The target is the zinc chelation protein SecC from Brevibacillus laterosporus.

Target sequence: MLHKYIDLDLTWDNENYITTAHNIVKNMQADYKPDTIAAAINLWHKYAHATHPVIRKAGIIEASIEYSIATIMDIPITQAALASKYNVSAGTISKRVQDMLDNDWFTEQTTS

The site is a set of helices and adjoining loops, where hydrophobic side chains lie among charged ones. The binder is a 112-residue nanobody, numbered sequentially rather than by an antibody scheme.

Starting sequence: EVQLVESGGGLVQAGGSLRLSCVASGITLSKQIMAWYRQPPGNERDWVATIIGTMILYADSVKGRFTVSRDNAKNTLYLQMNSLEPEDTATYYCWDAFKKIWGQGTLVTVSS

Here is the predicted structure of the unmutated complex.
């Protein structure tokens, strides 16, 4: 169960990050396979622990995670569609997705 | 231009192991989001794993049996496949999510 996975198996630095993870499940469960949603939660968990983002508006992270995981898994979706779904601008999604999928911060932490 | 060349496929007995390689040219692998996919005979391509910097996401069907690694000096992505089963029989592809480029594939046949 993904809600139990979020609450019991993962450790979060901030209660807002937990809320965002539950929103990811809620927003994706109608359209995506459970394995895809699990990958989205793992991406958010890793990103949140690496960068400690400030969540200024609900929906930005959720839209950006959905677009990021769809891109990773070659699932067709547009930033415009997600901007409409989450009531955020496509430009805001684009900037956050670029930050999430730009692996310079992953590379500096672990690679030679 | 950008090229991805997979190798290391072949015939292997159930329970055996293989290591696949994907050599990249025209890109720096550590700056990309790379994935392994597989296409069983007569079926659609299935997602296997994705690497983003040092974060690795696995499909549930391969978790614990397959391991992705990267050698940045050789610009090469690896897929170590252990405990192979006949249902792992497929053509395995390397994928660059940013460039939208597939390799040519390498065939893995797992006999019972």
């Amino acid at each position: 169960m993904l809600h139990k996975y979020i609450d019991l198996d993962l450790t979060w630095d901030n209660e807002n990050y937990i809320t965002t993870a539950h929103n990811i499940v809620k927003n994706m469960q109608a359209d995506y396979k459970p394995d895809t949603i699990a990958a989205a939660i793992n991406l958010w968990h890793k990103y949140a622990h690496a960068t400690h983002p400030v969540i200024r508006k609900a929906g930005i992270i959720e839209a950006s995670i959905e677009y990021s995981i769809a891109t990773i898994m070659d699932i067709p979706i547009t930033q415009a569609a997600l901007a409409s779904k989450y009531n955020v601008s496509a430009g805001t999604i684009s900037k956050r997705v670029q930050d999430m999928l730009d692996n310079d911060w992953f590379t500096e932490q672990t690679t030679s | 231009e950008v090229q991805l060349v997979e190798s290391g496929g072949g015939l292997v007995q159930a329970g055996g192991s293989l290591r696949l390689s994907c050599v990249a040219s025209g890109i720096t692998l550590s700056k990309q989001i790379m994935a392994w996919y597989r296409q069983p005979p007569g079926n659609e391509r299935d997602w296997v794993a994705t690497i983003i910097g040092t974060m690795i996401l696995y499909a549930d069907s391969v978790k614990g049996r397959f391991t992705v690694s990267r050698d940045n000096a050789k610009n090469t992505l690896y897929l170590q496949m252990n405990s192979l089963e006949p249902e792992d029989t497929a053509t395995y592809y390397c994928w660059d999510a940013f460039k939208k480029i597939w390799g040519q594939g390498t065939l893995v046949t797992v006999s019972s």

All structures and binding effects here are computed, so they are plausible estimates rather than measurements.

At the start, the binder's CDR2 rests on target Asn42, Leu43, Lys46, Ile72 and Phe106. CDR1 meets target Leu101 and Asn103, CDR3 touches target Asp74, and framework Tyr37 and Trp47 engage target Met73. This is the first working design, the baseline that stands until a variant improves on it.

The first variant combines Ser30Leu and Ile33Gly in CDR1, and predicted affinity decreases. Binder Ser30 had a backbone hydrogen bond to target Asn103, and Ile33 lay against target Leu101. The variant cannot be placed reliably, so a cost from losing that hydrophobic contact is only an inference.

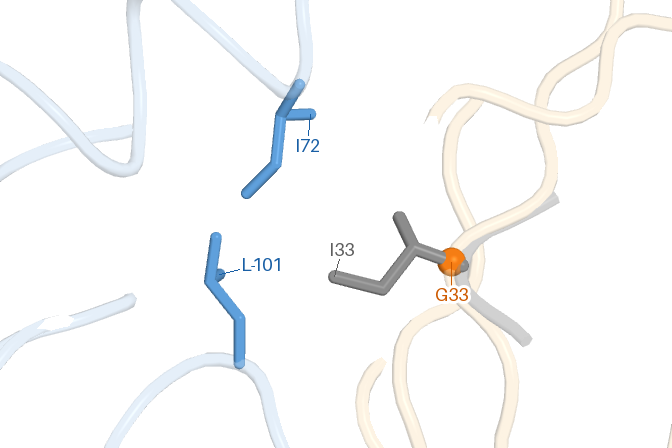
Ile33Gly overlaid on the earlier pose, with the old side chain gray, the new residue orange, and target Ile72 and Leu101 blue. The close-ups each come from a single predicted structure, whose polar contacts are dashed; a bond that most other predictions lack is treated as absent in the text.

Thr54Asp, in CDR2, is predicted to be deleterious. The threonine only grazed target Phe106, and with no dependable pose for the variant, the contacts leave the result unexplained.

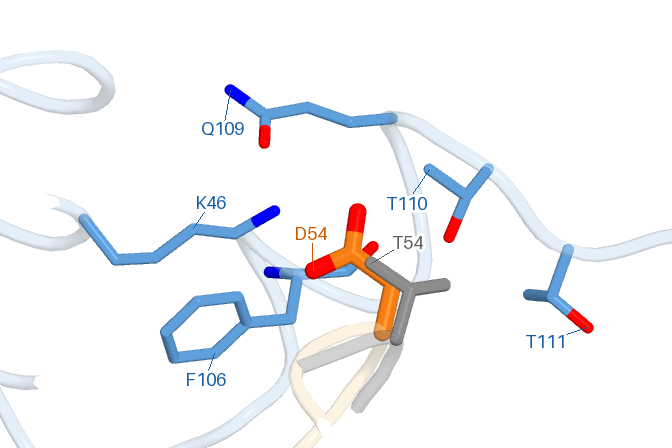
Thr54Asp overlaid on the earlier pose, near target Lys46, Phe106 and Gln109.

Ala97Leu, in CDR3, is expected to reduce affinity. Alanine just reached target Thr71. The larger side chain may not suit this design's arrangement, but the variant's placement is too uncertain to tell.

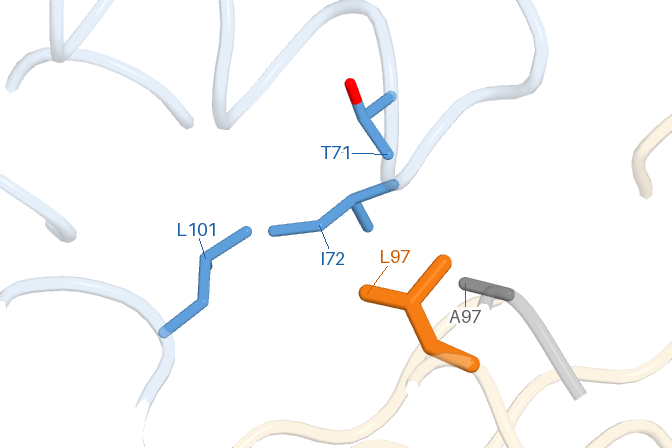
Ala97Leu beside target Thr71, Ile72 and Leu101.

Met55Leu, in CDR2, is predicted to be neutral. Both side chains lie against target Leu43, Lys46 and Phe106, suggesting that a similarly sized hydrophobic residue can do the same job. Methionine stays.

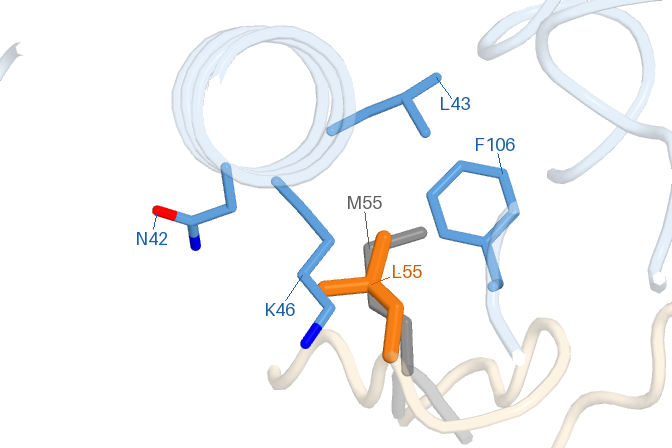
Met55Leu among target Asn42, Leu43, Lys46 and Phe106.

With Ile52Leu and Leu57Phe together in CDR2, predicted affinity increases greatly. Binder residue 52 trades target Ile72 for Trp105 while keeping Phe106. Residue 57 leaves the target's polar Asn42 for Ala39, Ile69, Ile72 and Met73, a nonpolar cluster well suited to an aromatic ring.

The pose also shifts. Binder Ile33 gains target Phe106, Trp47 gains target Asp74, and Thr50 hydrogen-bonds to the target's Ile72 backbone. Binder Tyr37 loses its hydrogen bond to the target's Met73 backbone, while Asp60 escapes the like charge of target Asp35. Better hydrophobic burial probably contributes, though neither mutation can be credited alone. Both enter the working design.

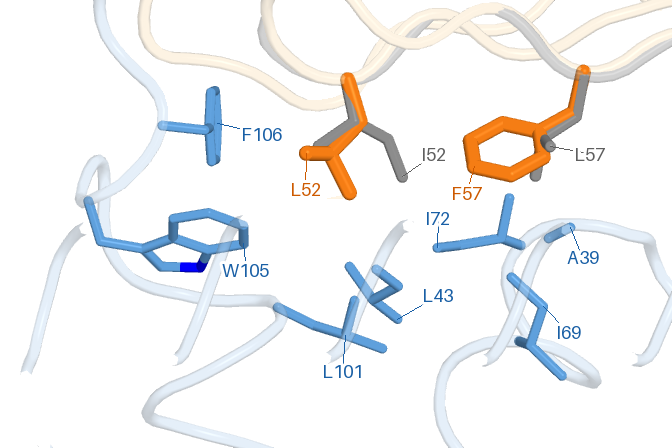
Leu57Phe and Ile52Leu, with the old binder overlaid on the new pose, near target Ala39, Ile69, Ile72, Trp105 and Phe106.

The CDR1 pair Ser30Asn and Ile33Leu is predicted to be harmful. Residue 30 loses its light touch on target Phe106 and Thr107. Where Ile33 sat against target Leu101 and Phe106, leucine only brushes Ile72 and Leu101, and binder Leu52 and Phe98 lose target Trp105 and Asn103, respectively. Isoleucine's branching may fit better, although the pair does not isolate it.

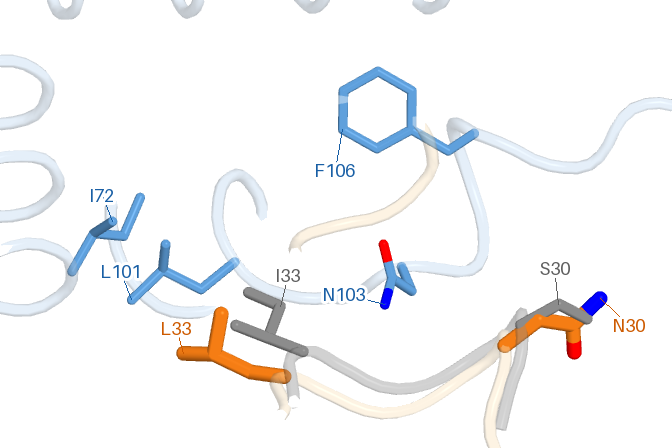
Ile33Leu and Ser30Asn with target Ile72, Leu101, Asn103 and Phe106.

Ala97Leu, tried again on the current working design, is predicted to be beneficial. Alanine has no persistent contact here, whereas leucine reaches target Thr71, whose methyl group offers nonpolar surface. The gain comes despite binder Phe98 losing target Asn103 and Phe106. The same mutation was unfavorable earlier, so the shifted pose presumably makes the longer side chain useful. Leu97 is carried forward.

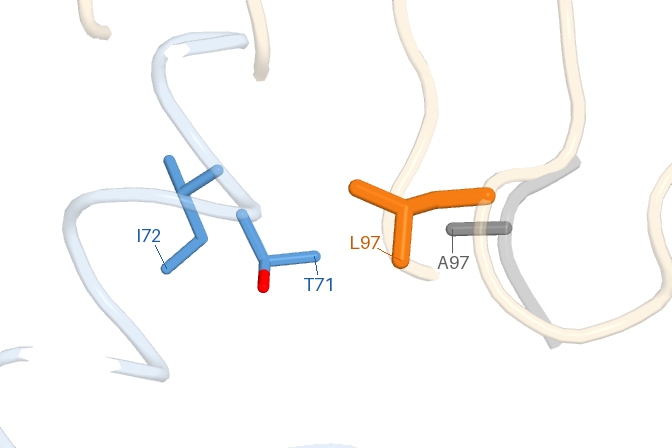
Ala97Leu next to target Thr71 and Ile72.

Leu52Asp in CDR2 with Phe98Leu in CDR3 is expected to reduce affinity sharply. Binder residue 52 gives up target Ile72, Trp105 and Phe106 for a salt bridge to Lys46, and residue 98 moves from target Asp102 to Leu101. The pose changes, and binder Ile33 loses target Phe106. The salt bridge probably cannot repay the loss of hydrophobic packing at 52.

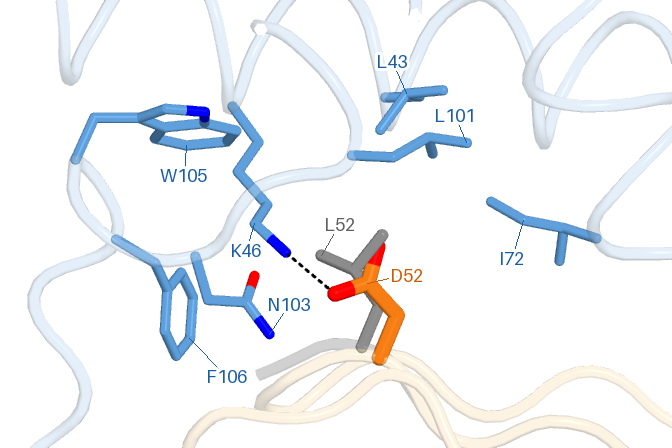
Leu52Asp among target Lys46, Ile72, Trp105 and Phe106.

Ser30Ala, in CDR1, is predicted to be harmless. Either residue skims target Phe106 and Thr107, so the hydroxyl seems dispensable. Binder Lys31 loses target Thr107 without evident cost, and the working design is unchanged.

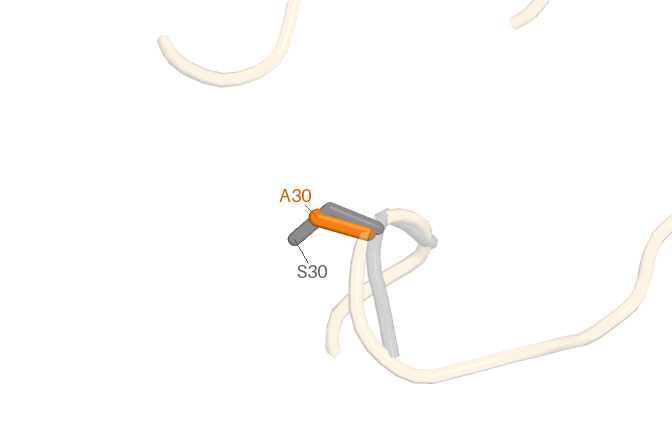
Ser30Ala, with no target residue close enough to be drawn.

Predicted affinity decreases steeply with Thr54Leu in CDR2 and Leu97Gly in CDR3.

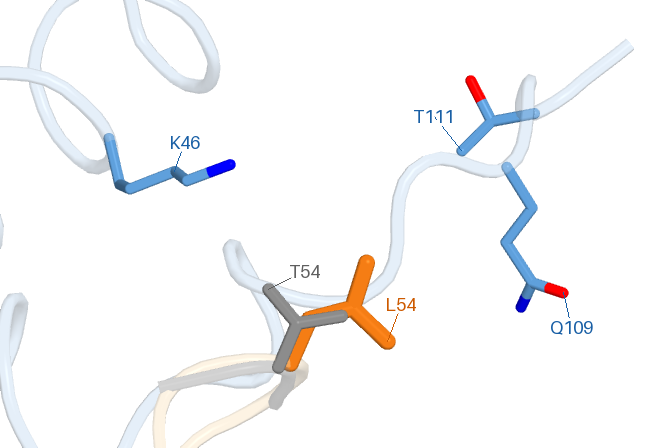
Thr54Leu near target Lys46, Gln109 and Thr111.

Lys31Thr and Gln32Leu, both in CDR1, are predicted to be strongly deleterious. Lysine lay on target Thr107 and glutamine grazed Phe106, whereas both replacements make backbone hydrogen bonds to target Asn103. Meanwhile, binder Ile33 loses target Phe106 and Leu52 loses target Trp105. The preceding variant suffers these same losses, and its Leu54 and Gly97 make no lasting contact, where Thr54 had brushed target Lys46 and Gln109 and Leu97 had rested on target Thr71. Poorer packing against the target's aromatic rings may contribute in both cases.

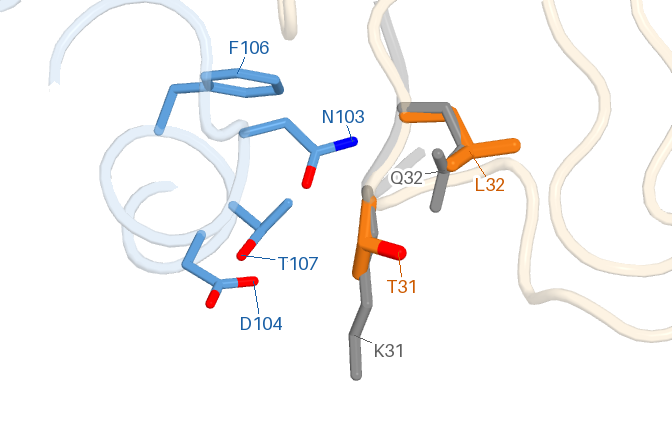
Lys31Thr and Gln32Leu beside target Asn103, Asp104, Phe106 and Thr107.

Phe98Tyr, in CDR3, leaves predicted affinity about the same. Phenylalanine rested on target Asp102, while tyrosine makes only glancing contact with the target's Gln98. The added hydroxyl appears to bring no advantage and is not kept.

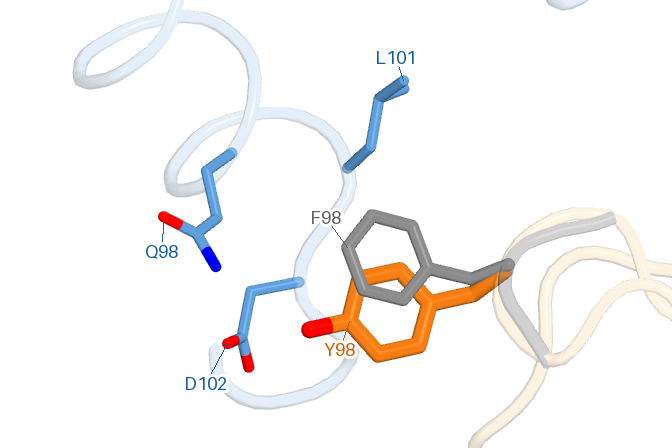
Binder Phe98Tyr with target Gln98, Leu101 and Asp102.

Ser30Gly in CDR1 with Leu97Ala in CDR3 is predicted to be very harmful. Glycine loses serine's faint contact with target Phe106 and Thr107, and residue 97 touches target Ile72 instead of Thr71. Binder Tyr37 loses a hydrogen bond to target Asp74, and Phe57 parts from target Met73. Either a shorter side chain at 97 or a more flexible CDR1 could loosen the interface.

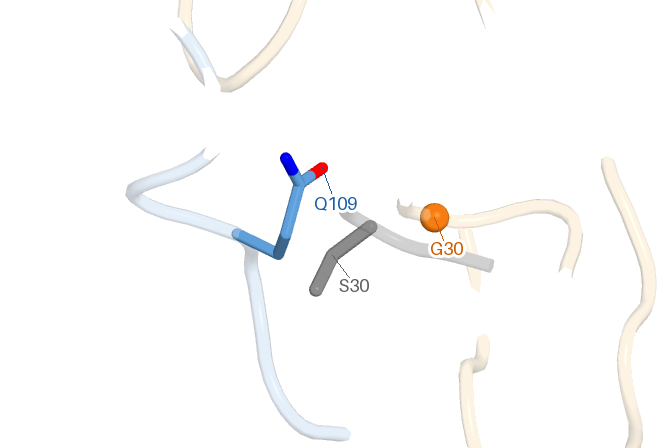
Ser30Gly near target Gln109.

Thr54Asp in CDR2 with Phe98Leu in CDR3 is expected to enhance affinity. Threonine only brushed target Lys46 and Gln109, but aspartate forms a salt bridge with that lysine. Binder Leu98 keeps the contact with target Asp102 and adds the hydrophobic Leu101. Unlike Asp52, Asp54 reaches the lysine without sacrificing Leu52, which may explain the difference. Thr54Asp alone was unfavorable in the starting design, so either its context matters or Leu98 supplies the gain. Both join the working design.

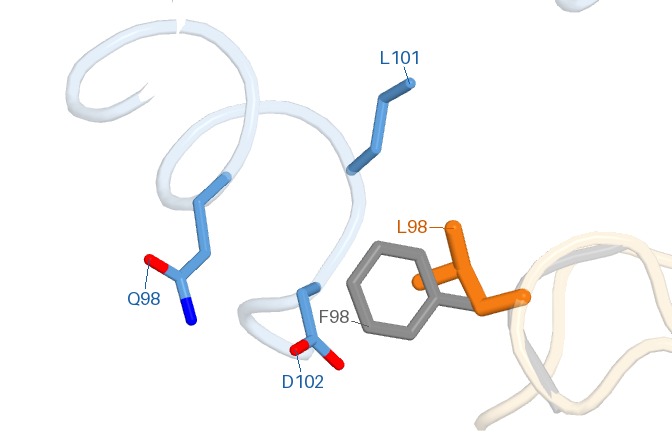
Binder Phe98Leu with target Gln98, Leu101 and Asp102.

With Leu97Gly alone in CDR3, predicted affinity decreases greatly. Contact with target Thr71 disappears, binder Tyr37 loses both its hydrogen bond and its packing with target Asp74, and Leu52 loses target Ile72. This variant isolates position 97 and suggests that the leucine helps seat other parts of the interface, although glycine's flexibility may add to the cost.

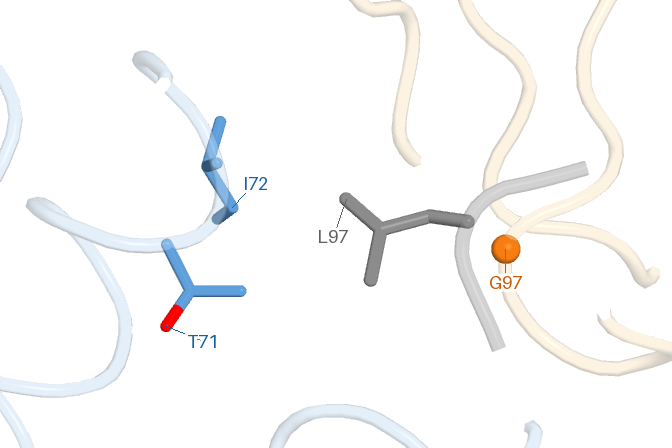
Leu97Gly beside target Thr71 and Ile72.

Lys31Arg, in CDR1, is predicted to be neutral. Arginine keeps the contact with target Thr107 and adds a salt bridge to Asp104. Competition from water may leave that ion pair little net value, and lysine stays.

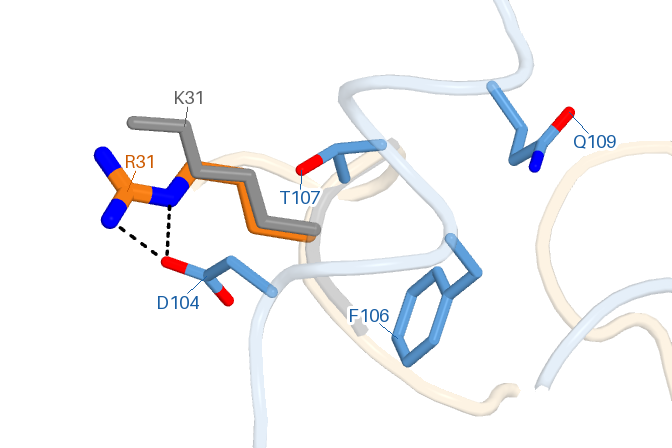
Lys31Arg near target Asp104, Phe106, Thr107 and Gln109.

Lys31His, at the same position, is expected to leave affinity essentially unchanged. Histidine lies against target Asp104 as well as Thr107, which lysine already touched. The position seems to tolerate several polar side chains, and the mutation is not adopted.

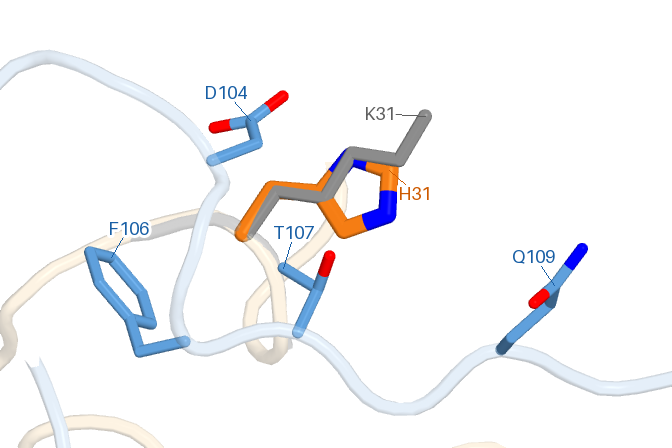
Lys31His near target Asp104, Phe106, Thr107 and Gln109.

The best design overall carries Ile52Leu, Thr54Asp, Leu57Phe, Ala97Leu and Phe98Leu. It is predicted to bind far better than the starting design, and its interface is modelled with confidence.

Final sequence: EVQLVESGGGLVQAGGSLRLSCVASGITLSKQIMAWYRQPPGNERDWVATILGDMIFYADSVKGRFTVSRDNAKNTLYLQMNSLEPEDTATYYCWDLLKKIWGQGTLVTVSS

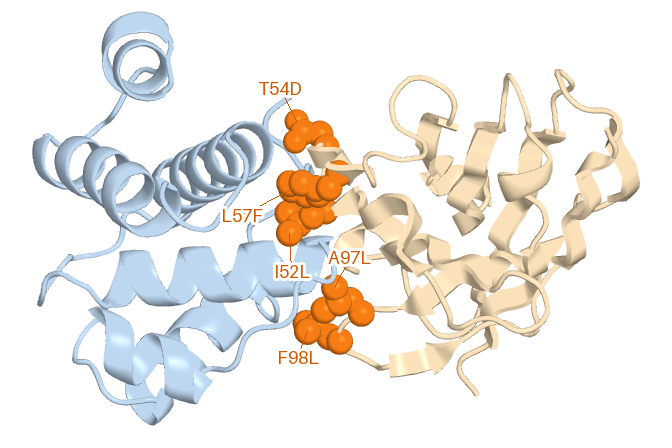
The final complex, with the target pale blue, the binder pale orange, and side chains that differ from the start as orange spheres.

The predictions favor a binder that covers this target's hydrophobic surface. In CDR2, that means an aromatic Phe57 against target Ala39, Ile69, Ile72 and Met73, and an aliphatic Leu52 against target Ile72, Trp105 and Phe106. Binder Ile33 and Leu98 cover target Leu101, and once that CDR2 pair is present, Leu97 is favored against target Thr71. Polar contacts complete the modelled interface: binder Asp54, Asp60 and Lys63 pair with target Lys46, Lys33 and Asp35, respectively, while binder Tyr37 and Thr50 hydrogen-bond to target Asp74 and the Ile72 backbone.

The predictions allow some freedom at binder positions 30 (alanine), 31 (arginine or histidine) and, in the starting design, 55 (leucine). They disfavor shrinking Leu97 and, on the evidence of paired mutations, putting aspartate at 52 or replacing Ile33. They favor a new salt bridge or hydrogen bond only where the hydrophobic packing survives.